Nanobody mutations against frataxin from Hexamita inflata

This site on Hexamita inflata frataxin asked a binder to cover a fairly flat sheet, where a tryptophan and small hydrophobic side chains lay among polar and charged groups. Burying the greasy parts of such a surface can pay well, but any polar group buried with them gives up water and needs a new partner. All structures and outcomes described here were computed, and none was measured in an experiment.

Target sequence: MNSHVCKCEPFTAIADKCLEEVTKYIDKKLPDAETKESHGVFAFKTDAGEFVLNRQVPEKQMWLSSPVSGPSHFDYVQNRFYEKNKKIGLSELLEKEIDQILKQ

Starting nanobody (VHH): QVKLEESGGGLVQAGGSLRLSCAASGRTSDIIMMGWFRQTPGKERELVAAIFIDYDAPHYADSVKGRFTISRDNAKSTVYLQMNSLKPEDTAVYYCAAQTEDSDGYYWGPGTQVTVSS

In silico complex, binder last:
Amino acid sequence: MNSHVCKCEPFTAIADKCLEEVTKYIDKKLPDAETKESHGVFAFKTDAGEFVLNRQVPEKQMWLSSPVSGPSHFDYVQNRFYEKNKKIGLSELLEKEIDQILKQ
Amino acid sequence: QVKLEESGGGLVQAGGSLRLSCAASGRTSDIIMMGWFRQTPGKERELVAAIFIDYDAPHYADSVKGRFTISRDNAKSTVYLQMNSLKPEDTAVYYCAAQTEDSDGYYWGPGTQVTVSS
């Protein structure tokens, strides 16, 4: 193959896909939740408080403010967003916390 | 089109406190995040604290949690960094940063020196 080009997506494209996937997940799991979307930010309200997810392009991270676990900063490693200090992926953390909120 | 001006830096003894201020001017209605970064000689500029204007959602570096507090005024054009229990390791140039809704980059202030003596 003569097109030996790195097929790494720009970080903003990866981050925007992440925001879209989270938006779809929340729309499905919490269809009545009040949500806000703006440039690079998705926020949604729950009985536990407001979650805010945003892309931080200069840091190459996704930042989450959770009313359950506080702020988290996720690096993109091995095709997923992962928080090294909490040893958890972004999707994993959200699924766990949303399931916890829904049991209440 | 956003200009940032820091103030409040200076020399302080270990254990002391300082309050930094950053005033934004220009197209401030487009600002979505303001915060503070710091840089010491020989190191990259690092996050200290940031806050999203419409959400009151603060973020902190692990090294400053519990000691530093970021806050903003009601106009959302000025942010403050209350720095308590200062350590010599906090010595750095502190830069105000802002993001706008139409750009992923940061606007930077000129920086203010904070020096913590033992």
């Amino acid at each position: 193959m003569n097109s030996h080009v790195c097929k790494c997506e720009p970080f903003t494209a990866i981050a925007d896909k992440c925001l879209e996937e989270v938006t779809k997940y929340i729309d499905k799991k919490l269809p009545d939740a009040e949500t806000k979307e703006s440039h690079g930010v998705f926020a949604f309200k729950t009985d536990a408080g407001e979650f805010v997810l945003n892309r931080q392009v200069p840091e190459k991270q996704m930042w989450l403010s959770s009313p359950v676990s506080g702020p988290s900063h996720f690096d993109y490693v091995q095709n997923r967003f992962y928080e090294k200090n909490k040893k958890i992926g972004l999707s994993e953390l959200l699924e766990k916390e949303i399931d916890q909120i829904l049991k209440q | 089109q956003v200009k940032l001006e820091e103030s409040g830096g200076g020399l302080v003894q270990a254990g002391g406190s300082l309050r930094l201020s950053c005033a934004a001017s220009g197209r401030t209605s487009d600002i979505i995040m303001m915060g503070w970064f710091r840089q010491t000689p020989g190191k990259e500029r690092e996050l200290v604290a940031a806050i999203f204007i419409d959400y009151d959602a603060p973020h902190y570096a692990d090294s400053v949690k519990g000691r530093f507090t970021i806050s903003r005024d009601n106009a959302k054009s000025t942010v403050y960094l209350q720095m308590n229990s200062l350590k010599p390791e906090d010595t750095a140039v502190y830069y105000c940063a802002a993001q706008t809704e139409d750009s992923d980059g940061y606007y930077w202030g000129p920086g203010t020196q904070v020096t913590v003596s033992s």

Residues are numbered sequentially along each chain, without an antibody numbering scheme. In the starting model, the binder's L47, A50, F52 and H59 gathered around target W63, while its Y55 covered a neighbouring patch of sheet. From CDR3, Q99 and Y106 hydrogen-bonded to target Q56, and D104 formed a salt bridge with target R55. All mutations were in the binder, and each mutant was built on and compared with the best design so far, called the parent.

1. F52L/Y55E/P58V/Y106M was predicted to bind far worse. In the parent, F52 had packed against target N54 and W63, Y55 had covered target V41, A43, E50 and V52, and Y106 had engaged target Q56 and P58. The binder's own P58 had only grazed target P71. The mutant had no reliable pose from which to read new contacts, and with three aromatic rings removed together, blame could not be assigned.

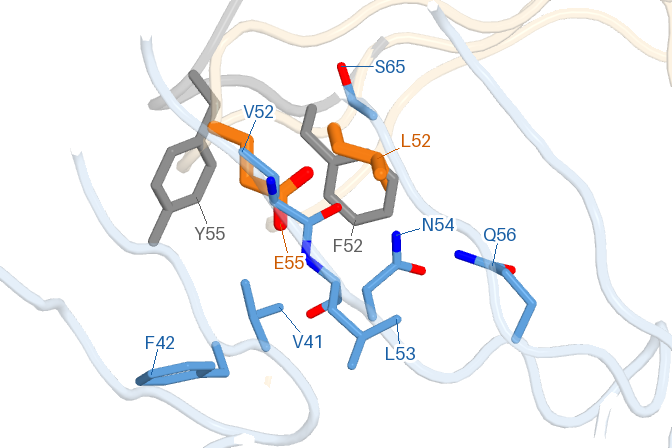
Y55E and F52L laid onto the parent's pose near target V41, V52, N54 and Q56, with old side chains in gray, new ones in orange and target residues in blue. In every panel, a dashed line is a polar contact in that particular model; the text follows the consensus of the predictions, so the two can differ.

2. With I32L/H59Q/S103Q/D104N, predicted binding was weaker. L32 reached target V41, and Q103 hydrogen-bonded to the backbone of target H39. Q59 preserved the hydrogen bond to target H73 and added one to the L64 backbone. Neutral N104, however, lost both the salt bridge to target R55 and the packing on V57. That loss may have outweighed the gains, although the mutations were not separated.

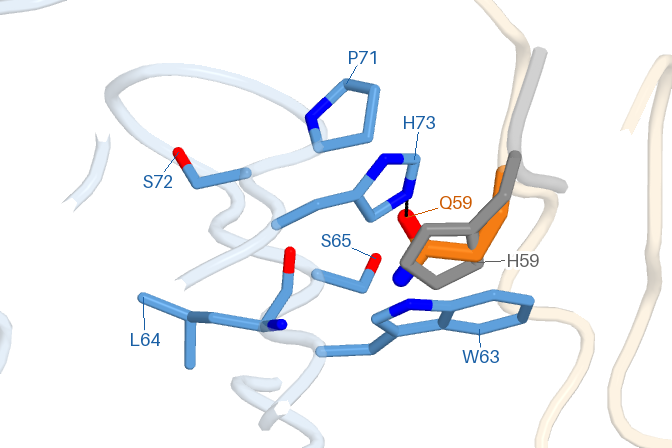
H59Q beside target W63, L64, P71 and H73.

3. Y106M alone sent computed binding sharply down. The tyrosine had hydrogen-bonded to target Q56 while resting against target P58, and with methionine the complex could not be modelled with confidence. Methionine is hydrophobic but has neither a flat ring nor a hydroxyl, so one or both probably mattered. This mutation could by itself have accounted for mutant 1.

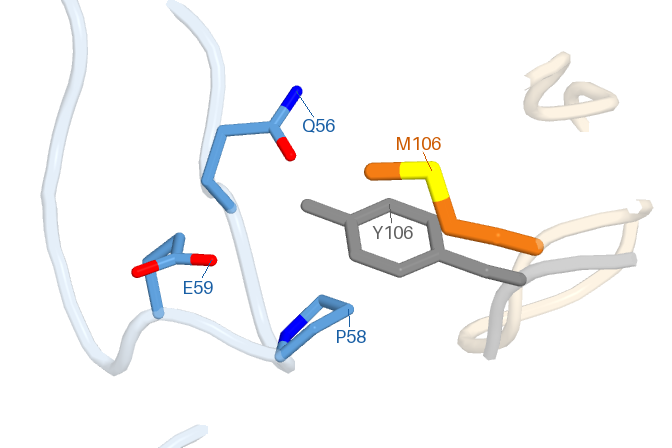
Y106M near target Q56, P58 and E59.

4. Y55V/Y106L was predicted to bind much worse, again without a dependable pose. Valine was a much shorter cover for the patch around target V52, and leucine could not hydrogen-bond to target Q56. Since replacing Y106 had already been so costly, this said little about position 55.

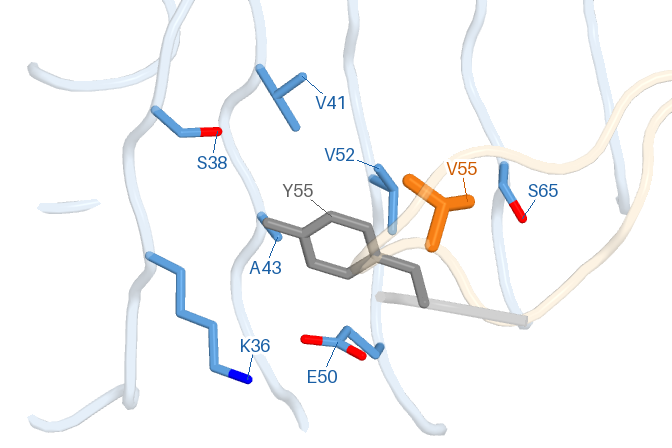
Y55V laid onto the parent's pose, near target V41, A43, E50 and V52.

5. G105D made predicted binding stronger, and the mutant became the parent. The glycine had just brushed target P58, and the aspartate made no persistent target contact, so contacts did not explain the gain. One possibility is that replacing a flexible glycine steadied the loop between D104 and Y106.

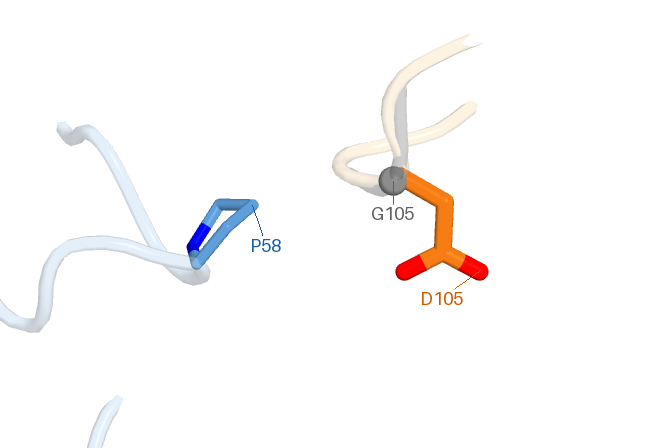
G105D near target P58.

6. For H59Y, computed binding went down steeply. The histidine had packed on target W63, P71 and H73 and hydrogen-bonded to H73. Tyrosine kept W63 and P71, added packing on target L64 and S65, and hydrogen-bonded to target N54, but lost H73 entirely. The longer side chain apparently fitted this spot less well, despite its new contacts.

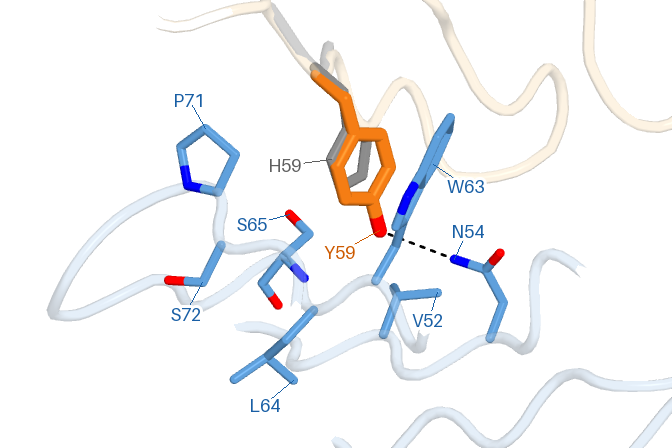
H59Y among target N54, W63, L64, S65 and P71.

7. Y55F/S103G/D104E/Y106D was predicted to bind far worse, and no trustworthy pose emerged. Y55F removed a hydroxyl near target E50, S103G loosened the backbone near target H39, and D104E lengthened the partner of target R55. Y106D put a small charged group where a ring had met target Q56 and P58. Given mutant 3, that was the leading suspect.

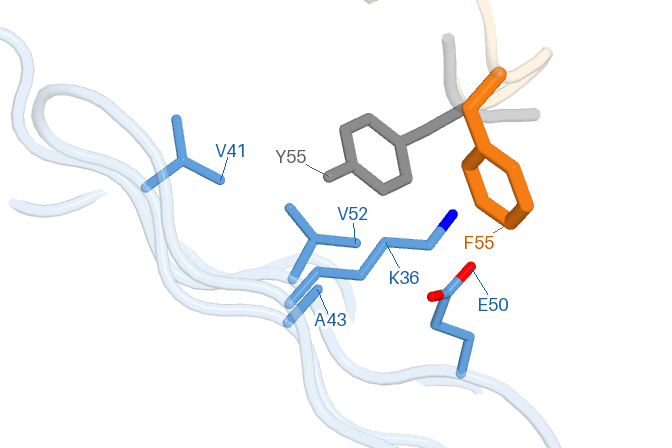
Y55F laid onto the parent's pose, near target V41, A43, E50 and V52.

8. Predicted binding was also much weaker for F52Y/Y55K/P58E/D102A. F52 had lain against target N54 and W63, and Y55 against target A43, E50 and V52, whereas the binder's P58 and D102 had been marginal contacts. The mutant's placement was too uncertain to interpret. Y106 was intact here, so other changes, perhaps crowding or new charges in CDR2, could also upset the interface.

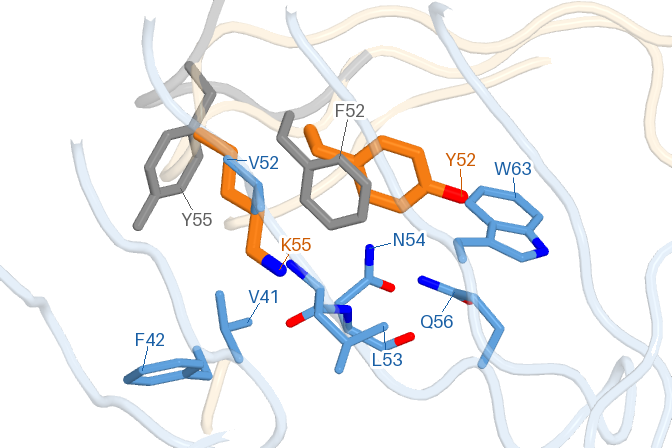
Y55K and F52Y laid onto the parent's pose, near target V41, V52, N54 and W63.

9. D104L lowered computed binding. Leucine still packed on target V57 but could not keep the salt bridge to R55. Elsewhere, binder A57, H59 and E101 picked up packing on target V52, L64 and H39 respectively, while F52 lost target W63. As in mutant 2, extra contacts did not seem to repay the missing charge pair.

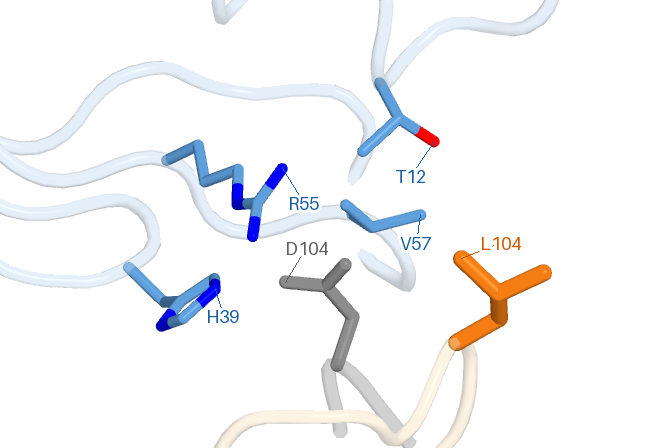
D104L near target R55 and V57.

10. D54E was predicted to bind better and was carried forward. The aspartate had made no steady target contact, whereas glutamate packed against target K36 and formed a salt bridge with it. The extra methylene probably gave the same charge the reach it needed.

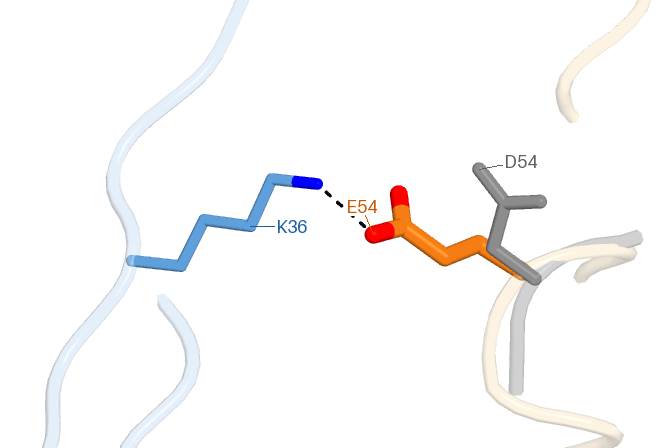
D54E beside target K36.

11. With I32K/F52L, computed binding went up, giving a new parent. I32 had lacked a lasting contact, but K32 hydrogen-bonded to the backbone of target H39. L52 kept target N54 and gave up W63. Binder E54 also lost its packing on target K36, and binder D62 came close to the like-charged target E83. The new hydrogen bond was a plausible benefit, but neither mutation was tested alone.

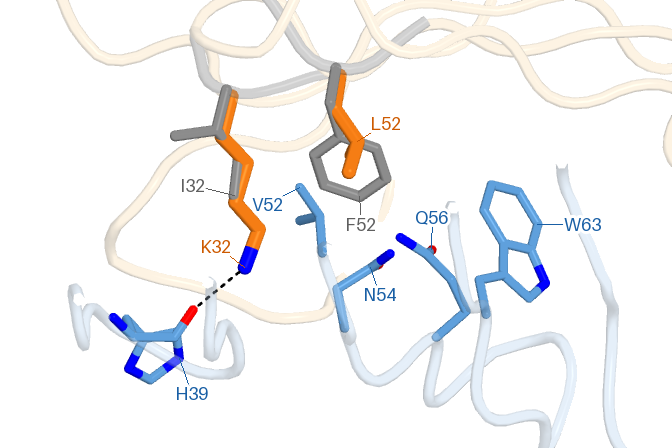
F52L and I32K near target H39, N54 and W63.

12. K32L/Y55W/P58I/H59Y was predicted to bind worse. L32 lost the backbone hydrogen bond to target H39, W55 kept target V41, A43 and V52 but dropped E50, and I58 hardly reached target P71. Y59 again traded target H73 for N54. New packing by binder L47 on target H73 and E101 on target H39 did not make up the difference, and H59Y was already a known liability.

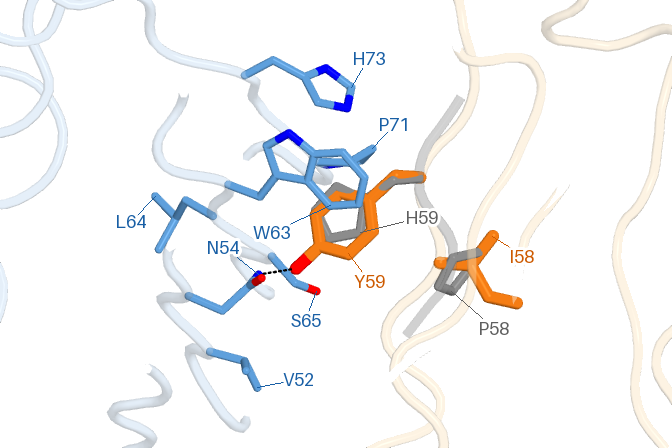
H59Y and P58I near target N54, W63, P71 and H73.

13. E101I left predicted binding about the same, so the parent stayed. Both side chains only skimmed target H39, suggesting that neither charge nor hydrophobicity mattered much here in this parent.

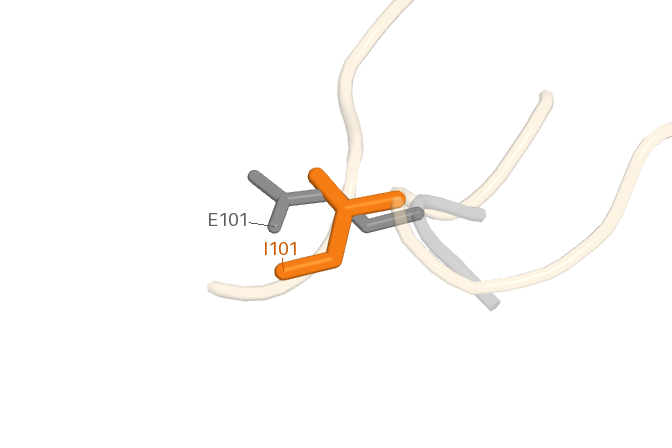
E101I, with no target residue close enough to be drawn.

14. A50L/Y55F/S103N/Y106L drove computed binding far down. L50 still touched target W63, F55 covered the same patch as the tyrosine, and N103 remained at the fringe of target H39. L106 retained packing on target P58 but lost the hydrogen bond to Q56. That loss was the likeliest cause, since the repulsion between binder D62 and target E83 had actually gone, though extra bulk at position 50 could also have contributed.

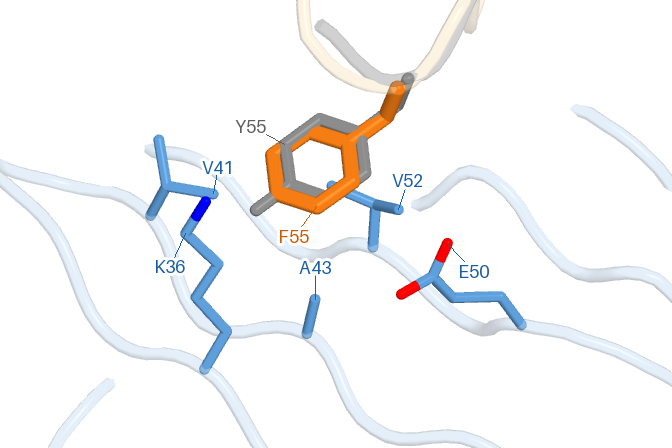
Y55F over target V41, A43, E50 and V52.

15. Predicted binding was stronger with M33L/Y55Q/E101I/D102Y, which became the parent. M33 had barely reached target Q56, while L33 packed on target W63. I101 now packed against target H39, and Y102 had no steady contact. Q55 kept only target V52 from the tyrosine's broad patch, so a ring was not essential there. The new contact with W63 may have helped, but the gain belonged to the whole set, and E101I alone had made little difference earlier.

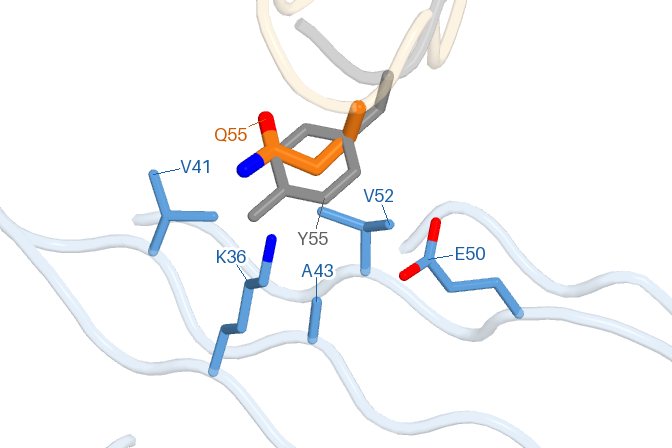
Y55Q near target V41, A43, E50 and V52.

16. D104F was predicted to bind much worse. The ring packed on target T12, R55 and V57, but the salt bridge disappeared and binder L33 lost target W63. Broader packing again appeared to be a poor substitute for a carboxylate beside the arginine.

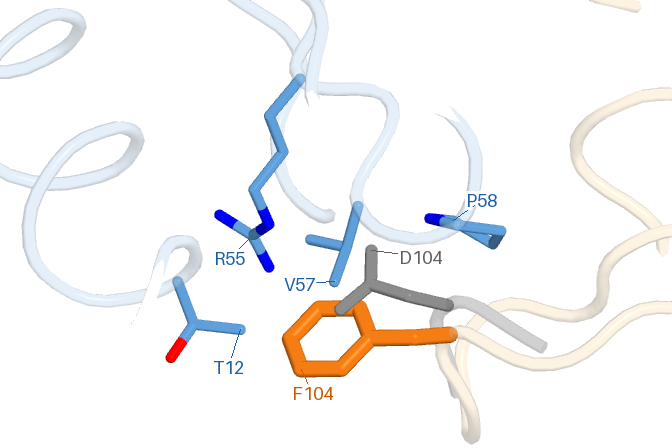
D104F near target T12, R55 and V57.

17. H59Y, tried on this later parent, weakened predicted binding. Tyrosine hydrogen-bonded to target N54 and the V52 backbone but lost P71 and H73. Binder L52 gained packing on target V41, and binder K65 a hydrogen bond to the target P71 backbone. Every tyrosine tried at position 59 had lost H73, which suggested that histidine's size and bonding geometry suited the site better.

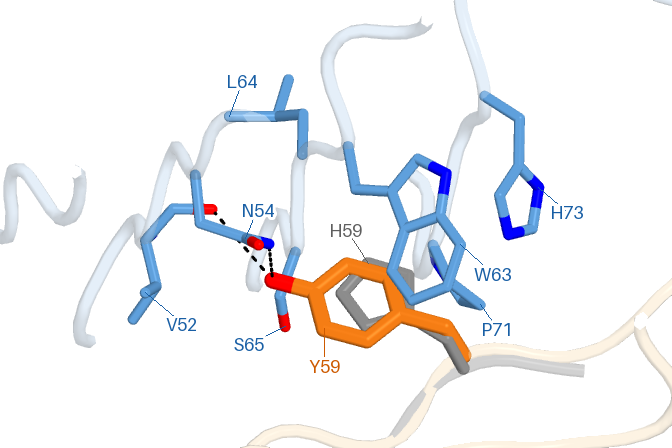
H59Y among target V52, N54, W63, P71 and H73.

18. After Y102E, computed binding was essentially unchanged, and the parent was kept. Neither residue made a steady target contact, consistent with a tolerant position facing solvent.

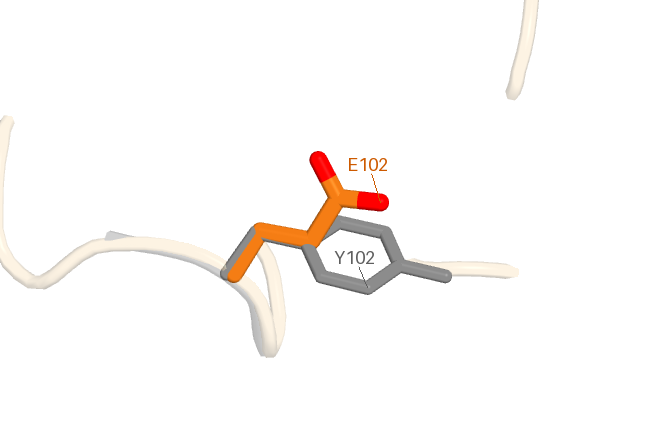
Y102E, with no target residue near enough to be shown.

The best design overall was mutant 15, which carried I32K/M33L/F52L/D54E/Y55Q/E101I/D102Y/G105D relative to the start. It was predicted to bind far better than the starting nanobody, and its interface was modelled with confidence.

Final sequence: QVKLEESGGGLVQAGGSLRLSCAASGRTSDIKLMGWFRQTPGKERELVAAILIEQDAPHYADSVKGRFTISRDNAKSTVYLQMNSLKPEDTAVYYCAAQTIYSDDYYWGPGTQVTVSS

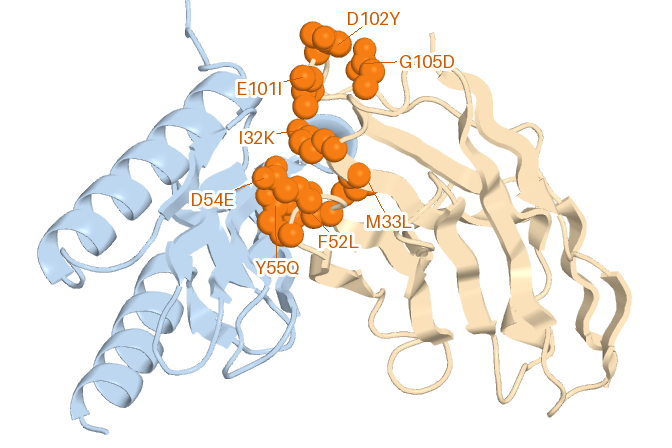
The final complex, with the target in pale blue, the binder in pale orange and side chains that differ from the start as orange spheres.

For this target, the predictions favored three binder anchors: tyrosine at 106 to meet target Q56 and P58, aspartate at 104 to pair with target R55, and histidine at 59 to pack on target W63 and hydrogen-bond to H73. Around them, the best model placed the small or aliphatic L33, L47 and A50 against target W63, with F37 on target E59 and Q99 bonded to target Q56. At the edges, the predictions favored glutamate at 54, long enough to reach target K36, and aspartate over glycine at 105. Lysine at 32, bonded to the target H39 backbone, was favored only as part of a pair with F52L. Positions 101 and 102 were tolerant, and 55 could do without a ring. The changes to avoid were replacing Y106, removing the charge at 104 and enlarging H59 to tyrosine, even where a replacement touched more of the target.